Biochemist: A phenylalanine sits among leucines on a helix of our target, the basal-body rod modification protein FlgD from Pseudomonadota.

The target sequence: MLTSLSSATSATTTDTSSKTKVADMDAAQDRFLKLLVAQLNNQDPMNPMDNAQMTSQMAQINTVTSVQQVNETLQSMAQQFSAMQVLQGSSMVGHEVLLEGNTLSIVDGAAKGSVDLSARAENVSVDILTPGGMVIDTVHMGALEPGRHDFSWDASNYQGTSAPSFRINATLGGQPIANTALTRAKVTGVGSDAGTLQLQLQGRPTVAYDAIAAIL

The starting minibinder, the first working design: SSPAEELEMITETMDALVPYLAKNFGPQLKKMGEEDLKKIFDLNSKMAGFMLRMGHTPEEAAEKIQEMMSQ

Modelled complex:
Amino acid sequence: MLTSLSSATSATTTDTSSKTKVADMDAAQDRFLKLLVAQLNNQDPMNPMDNAQMTSQMAQINTVTSVQQVNETLQSMAQQFSAMQVLQGSSMVGHEVLLEGNTLSIVDGAAKGSVDLSARAENVSVDILTPGGMVIDTVHMGALEPGRHDFSWDASNYQGTSAPSFRINATLGGQPIANTALTRAKVTGVGSDAGTLQLQLQGRPTVAYDAIAAIL
Amino acid sequence: SSPAEELEMITETMDALVPYLAKNFGPQLKKMGEEDLKKIFDLNSKMAGFMLRMGHTPEEAAEKIQEMMSQ
């Protein structure tokens, strides 16, 4: 009998037709560890060890440096990964990205934002708010299909010193339609922190790359 | 990609790395404790996620990660 039954035993609680489906990252980690350990245990059940393999195995048993070599490889991979993130991310500098959020940046007398609709809405409007929460204008977008839609607000008469915000109103038959407000930000730099690509944004806190909805 | 689709693609990428890790680091990995093996997962899954968001397929991401291990 092939050791595949033993490997299947270690992973028997998973749906075999959807081997890559997992509930969260902790489940993905558990799956990885189970598969790896199963593979490590199966390296030699069908192939008897010869003298060369025994000599290599004994050398590894006698030295802690074998574990150090793996740790050094991981450190090298982390350094290469950080460099790759910065190099790949540098092409985003000067571009705009979309983030979840409801603040507006005024550029050349206009402010732009987006809404992502979960379903068709017959009435979509955008209230423009002062930092104090007063509605100072409303942009009417009319009827919209599901998905992302851009709007622009004429901000030429806005006199506030702090950025305005916006609020989406979307309805169909008087019922609210689920939506996500998206704000624009210009990428001014990139970096790597703890294995995560970070985007430096004009006038906003730094965000991780995985927080952006789109690159424009 | 949705978060669920991204997680599936990361899992697929990590599955593809298992034979390579076992073949090239097997004796060393057998000596490592669970916490150290989790660190291997953590770094590689972060790299996989990044490459997938850059537009690579799971197969391409796994190949790239393998290249980085061989350097």

Structural biologist: The structures are models, and every effect on binding is computed from them, not measured.

Biochemist: What happens with lysine in place of the binder's Leu21 and valine in place of Gly26?

Structural biologist: That mutant ranks far lower. In helix 1, Leu21 rests against target Phe32, while Gly26 grazes target Leu40 and Gln43. Buried charge or crowding could be responsible, but the mutant cannot be placed reliably.

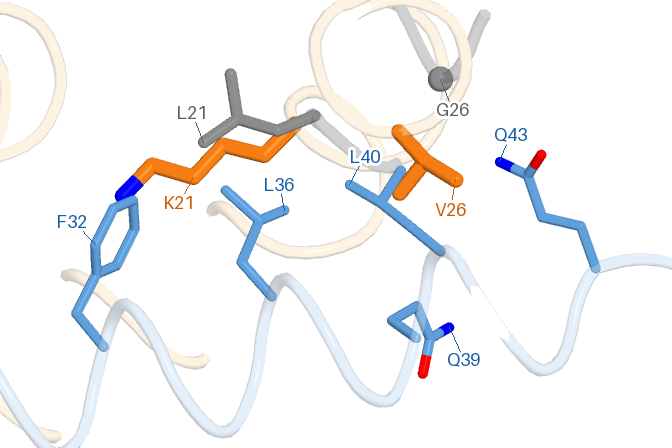
Lys21 and Val26 overlaid on the earlier pose near target Phe32 and Leu40, with old side chains gray, new ones orange and target residues blue. Here and below, any dashes link polar atoms that lie close in one sampled model; the description keeps to bonds found in a majority of the models.

Biochemist: And methionine in place of Thr11, with asparagine in place of Phe25?

Structural biologist: It comes out far behind in the prediction. The original residues meet target Thr20 and Arg31, and Thr73, respectively. Losing the aromatic ring may matter, though the new arrangement is uncertain.

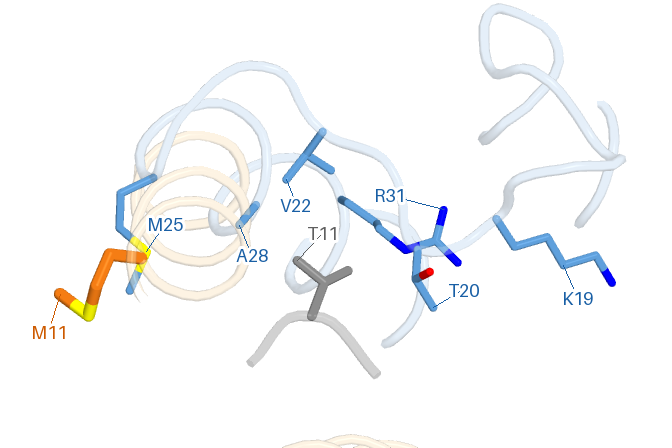
Met11 overlaid near target Thr20 and Arg31.

Biochemist: Tyrosine in place of Glu12, and valine in place of Leu21?

Structural biologist: The pair is predicted to weaken binding greatly. Glu12 only brushes target Thr20, whereas Leu21 contacts target Phe32. Valine suits helices less well than leucine, but no dependable structure confirms that explanation.

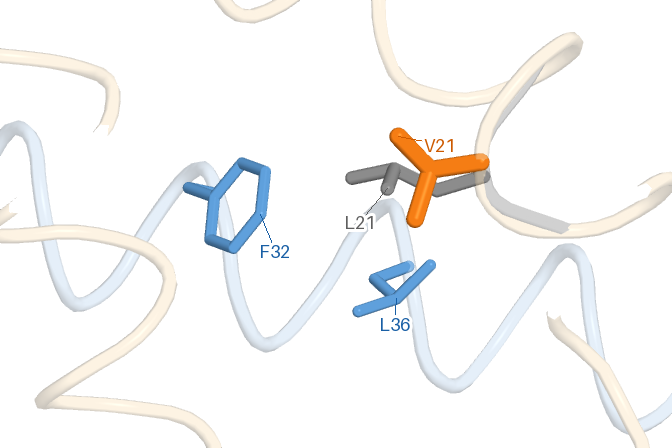
Val21 overlaid near target Phe32 and Leu36.

Biochemist: Glutamate in place of Asp15, and glycine in place of Leu29?

Structural biologist: This ranks far lower, with no trustworthy placement. Asp15 forms a salt bridge with target Arg31, and Leu29 lies against target Leu36 and Leu40. Glutamate keeps the charge, so I suspect glycine, which removes a hydrophobic side chain.

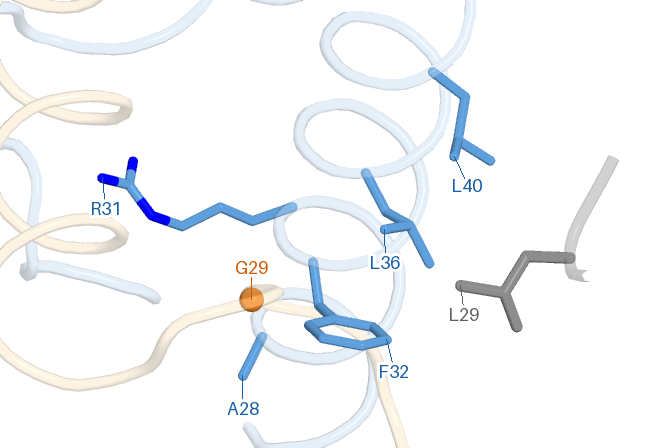
Gly29 overlaid near target Leu36 and Leu40.

Biochemist: What about glutamate in place of Leu29, and tryptophan in place of Phe41?

Structural biologist: It falls far behind, and its geometry is unresolved. Glutamate would bring charge to those target leucines. Tryptophan may overfill the space that Phe41, in helix 2, occupies among target Met25, Ala28, Gln29 and Phe32.

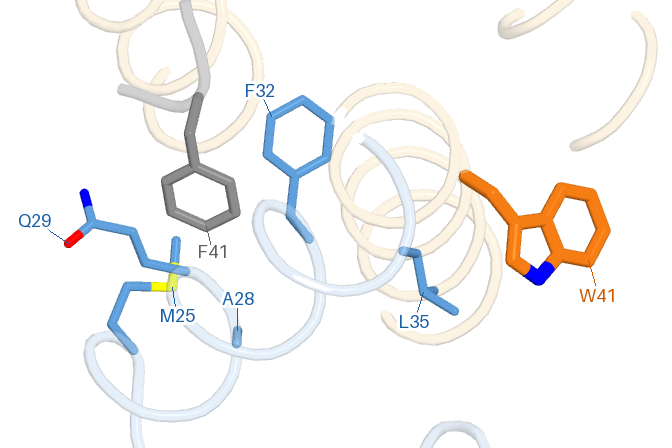
Trp41 overlaid near target Met25 and Phe32.

Biochemist: Tryptophan in place of Leu43, and glutamine in place of Met54?

Structural biologist: Predicted binding is much weaker. Tryptophan retains leucine's contacts with target Leu74 and Ala78, but glutamine scarcely reaches methionine's partner, target Gln88. Contacts elsewhere with target Thr73, Met77 and Gln80 are lost, suggesting a disturbed fit.

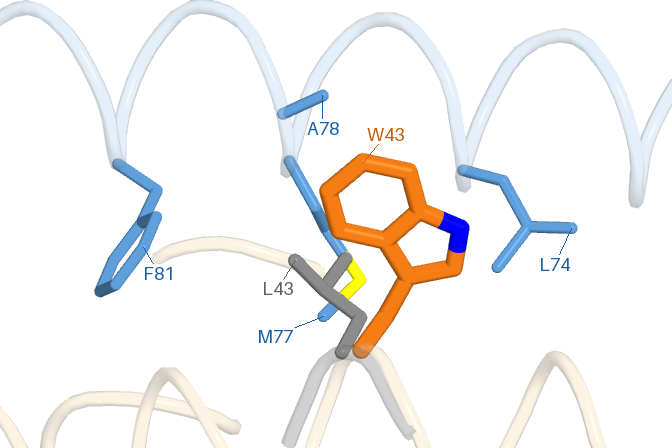
Trp43 beside target Leu74 and Ala78.

Biochemist: Serine in place of Leu21, and alanine in place of Lys23?

Structural biologist: It ranks about level, so the starting sequence remains the working design. Serine gives up target Phe32 and just skims target Leu36, while alanine loses a glancing contact with target Gln43. Leucine seems dispensable here, so its loss alone probably doesn't explain the earlier setbacks.

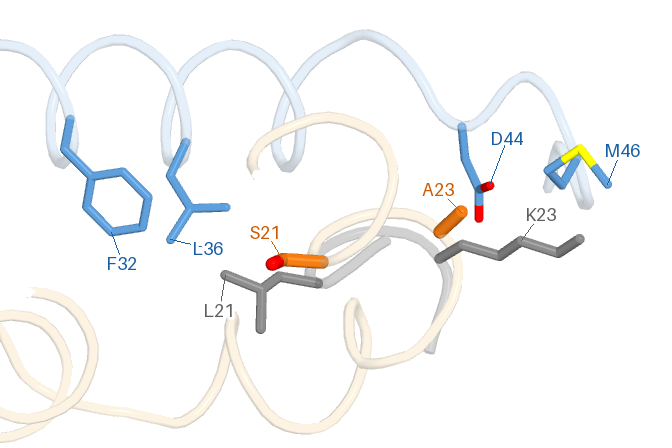
Ser21 and Ala23 with target Phe32 and Leu36.

Biochemist: Asparagine in place of Thr11, and arginine in place of Gly49?

Structural biologist: This ranks higher and becomes the working design. Asn11 keeps target Arg31 but loses Thr20. Arg49, unlike glycine, grazes target Met25 and Asp210, and binder Leu43 gains target Met77. Charge attraction or a steadier helix might help, but neither mutation is isolated.

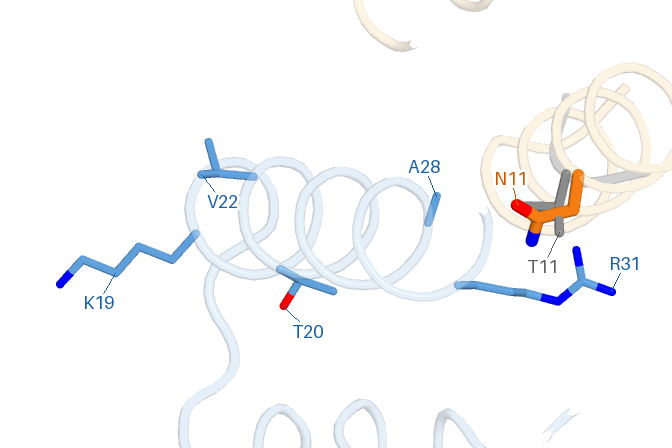
Asn11 with target Thr20 and Arg31.

Biochemist: Histidine in place of Gln28, and phenylalanine in place of Arg49?

Structural biologist: That mutant comes out far behind. Histidine stays against target Ser66 and hydrogen-bonds to it and Gln69, but leaves Val70. Phenylalanine presses against target Asp210, plausibly a poor exchange for a positive charge near that carboxylate.

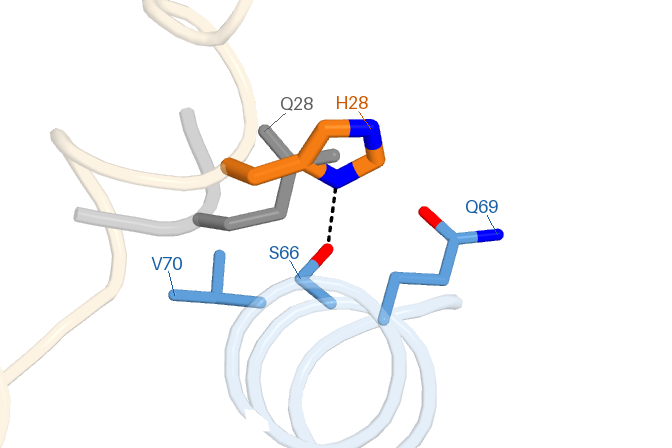
His28 with target Ser66, Gln69 and Val70.

Biochemist: Threonine in place of Ala22, and glutamine in place of Met51?

Structural biologist: Together they are predicted to weaken binding sharply. Ala22 sits against target Gln39, its backbone hydrogen-bonding to Gln43, and Met51 meets target Met84. Added bulk or polarity could interfere, but the modelled complex is too uncertain to tell.

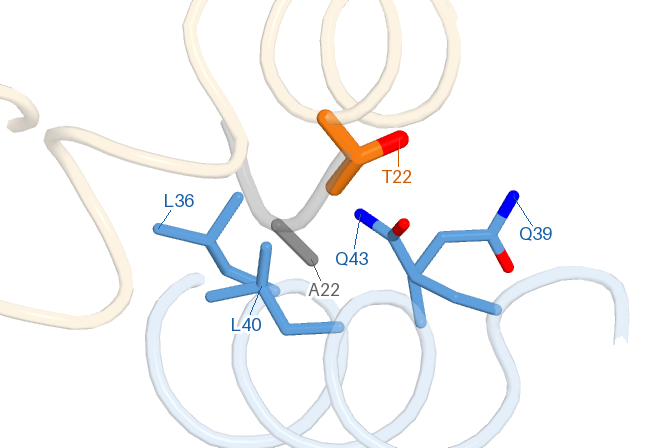
Thr22 with target Gln39 and Gln43.

Biochemist: Phenylalanine in place of Asn44, and tyrosine in place of Arg53?

Structural biologist: It comes out ahead, and both mutations join the working design. Asn44 hardly reaches target Met77, whereas phenylalanine covers it and Leu74. Tyrosine trades arginine's salt bridge to target Asp210 and hydrogen bond to the Ile212 backbone for packing against target Tyr209 and a hydrogen bond to its backbone. Better nonpolar coverage may outweigh the contacts lost here and elsewhere.

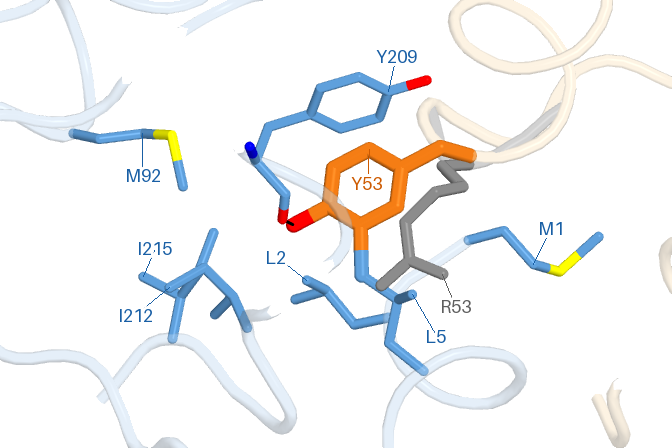
Tyr53 with target Tyr209 and Ile212.

Biochemist: Arginine in place of Leu43, and lysine in place of Met47?

Structural biologist: The mutant ranks far lower and finds no convincing position. Leu43 contacts target Leu74 and Ala78, and Met47 contacts target Met77 and Phe81. That greasy stretch probably accommodates charges poorly.

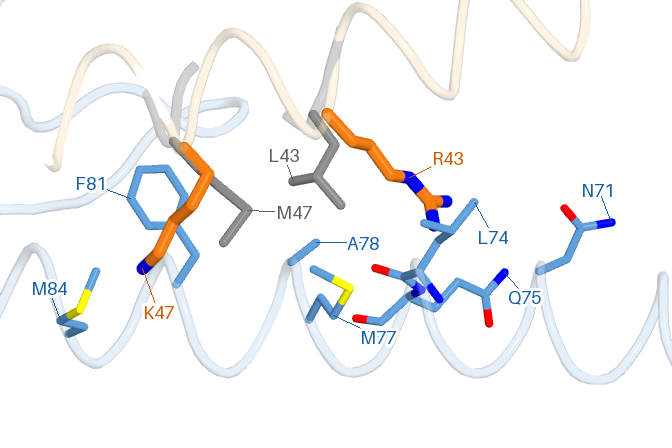
Arg43 and Lys47 overlaid near target Leu74, Met77 and Phe81.

Biochemist: Leucine in place of Gln28, and phenylalanine in place of Leu37?

Structural biologist: This ranks lower. Leu28 keeps target Val70 but swaps Ser66 for Thr73, and Phe37 turns light contacts with target Leu33 and Leu36 into firm ones. The binder shifts, however, and its Leu29, Lys31 and Lys38 lose contacts, perhaps offsetting the gains.

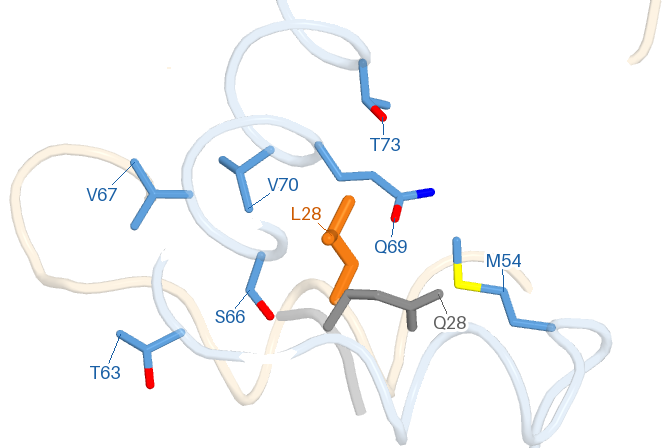
Leu28 with target Ser66, Val70 and Thr73.

Biochemist: Leucine in place of Ile40, and glycine in place of Phe44?

Structural biologist: It comes out behind. Leucine meets target Leu74 as isoleucine does, but glycine abandons the ring's contacts with target Leu74 and Met77, the likelier cost. Binder Arg49 also loses the salt bridge it now makes with target Asp210.

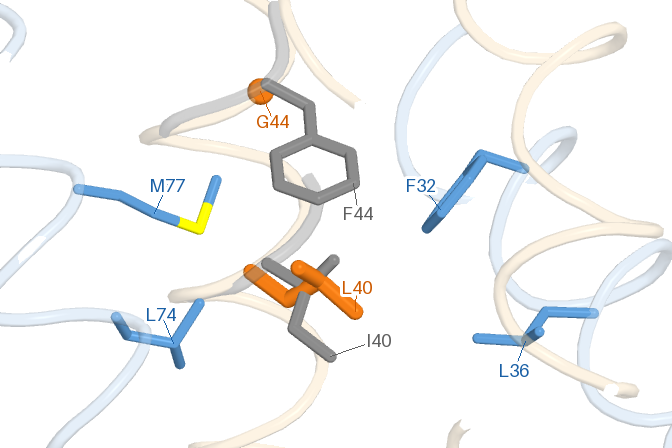
Leu40 and Gly44 with target Leu74 and Met77.

Biochemist: Lysine in place of Pro27, and serine in place of Phe44?

Structural biologist: Binding is predicted to weaken greatly, and no reliable arrangement emerges. Small, polar serine is unlikely to cover target Leu74 and Met77. Pro27 has no consistent target contact, so contacts don't explain why this drop exceeds the previous one.

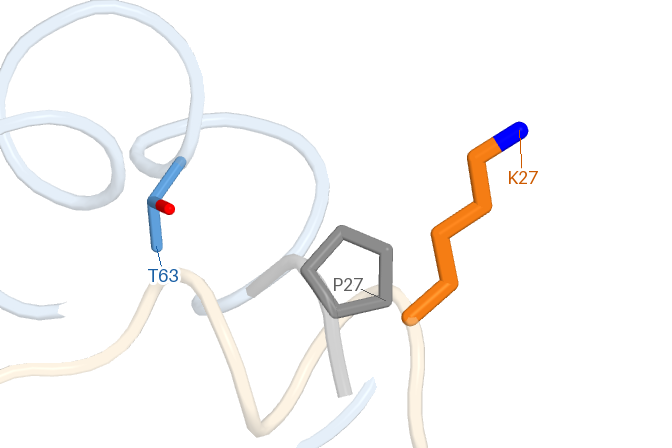
Lys27 with target Thr63.

Biochemist: Glutamate in place of Lys30, and leucine in place of Phe50?

Structural biologist: That ranks lower. Position 30 still touches target Leu40. Leu50 retains target Phe81, Met84, Gln85 and Gln88 but loses Leu197 and Tyr209, and binder Tyr53 loses Tyr209 too. The ring's reach may be what links these surfaces.

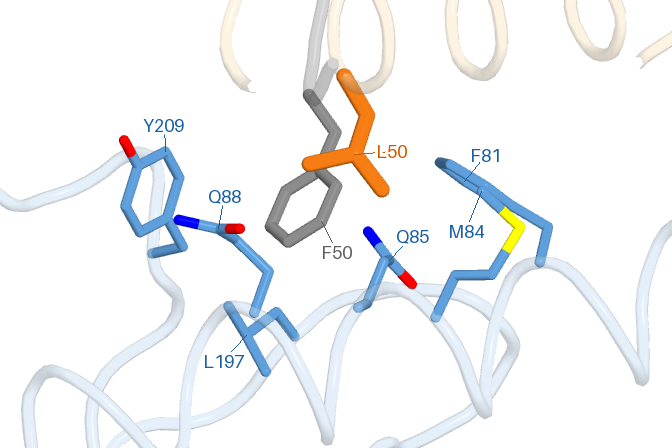
Leu50 with target Phe81, Leu197 and Tyr209.

Biochemist: Arginine in place of Lys38, and asparagine in place of Lys46?

Structural biologist: The prediction puts it behind. Arginine keeps target Gln29 and Leu33, adding a hydrogen bond to Gln29 and a salt bridge to target Asp30. Lys46 hydrogen-bonds to the backbone of target Ala194 and rests on Gly195, while asparagine only bonds to the Gly195 backbone. These contacts don't clearly explain the decline.

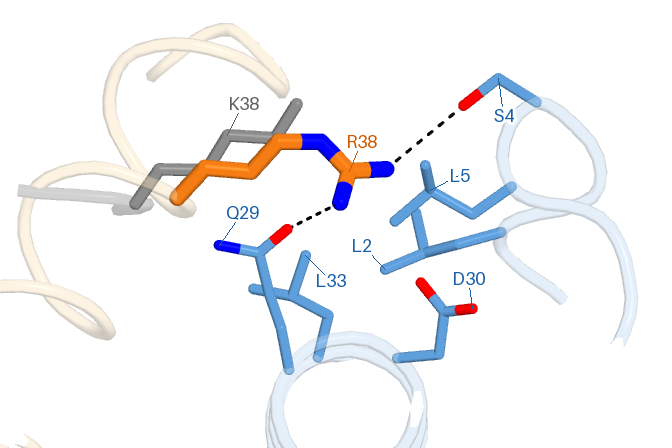
Arg38 with target Gln29, Asp30 and Leu33.

Biochemist: Which design is best overall?

Structural biologist: The one carrying Asn11, Phe44, Arg49 and Tyr53, which ranks far higher than the start and has a confidently predicted interface.

Its sequence: SSPAEELEMINETMDALVPYLAKNFGPQLKKMGEEDLKKIFDLFSKMARFMLYMGHTPEEAAEKIQEMMSQ

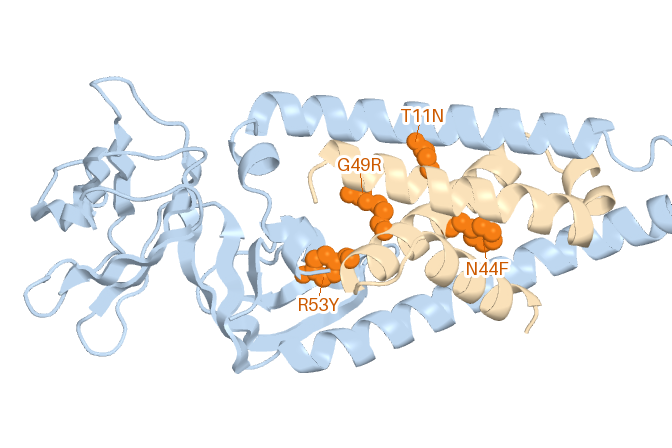
The final complex, with the target pale blue, the binder pale orange and the changed side chains as orange spheres.

Biochemist: So what does this target want from a binder?

Structural biologist: The predictions favor hydrophobic coverage of its helices. Binder Met14, Val18 and Phe41 surround target Phe32, and Leu29 meets target Leu40. Binder Ile40, Leu43, Phe44 and Met47 line the target's Leu74, Met77 and Phe81 stretch. Aromatic rings at binder positions 50 and 53 reach target Tyr209, while binder Asp15 and Arg49 complement target Arg31 and Asp210.

Because the mutations come in pairs, individual effects remain inferences. Still, the predictions argue against charges at binder positions 29, 43 and 47, tryptophan at 41 or 43, and smaller side chains at 29, 44 or 50. Extra hydrogen bonds alone do not ensure a higher rank.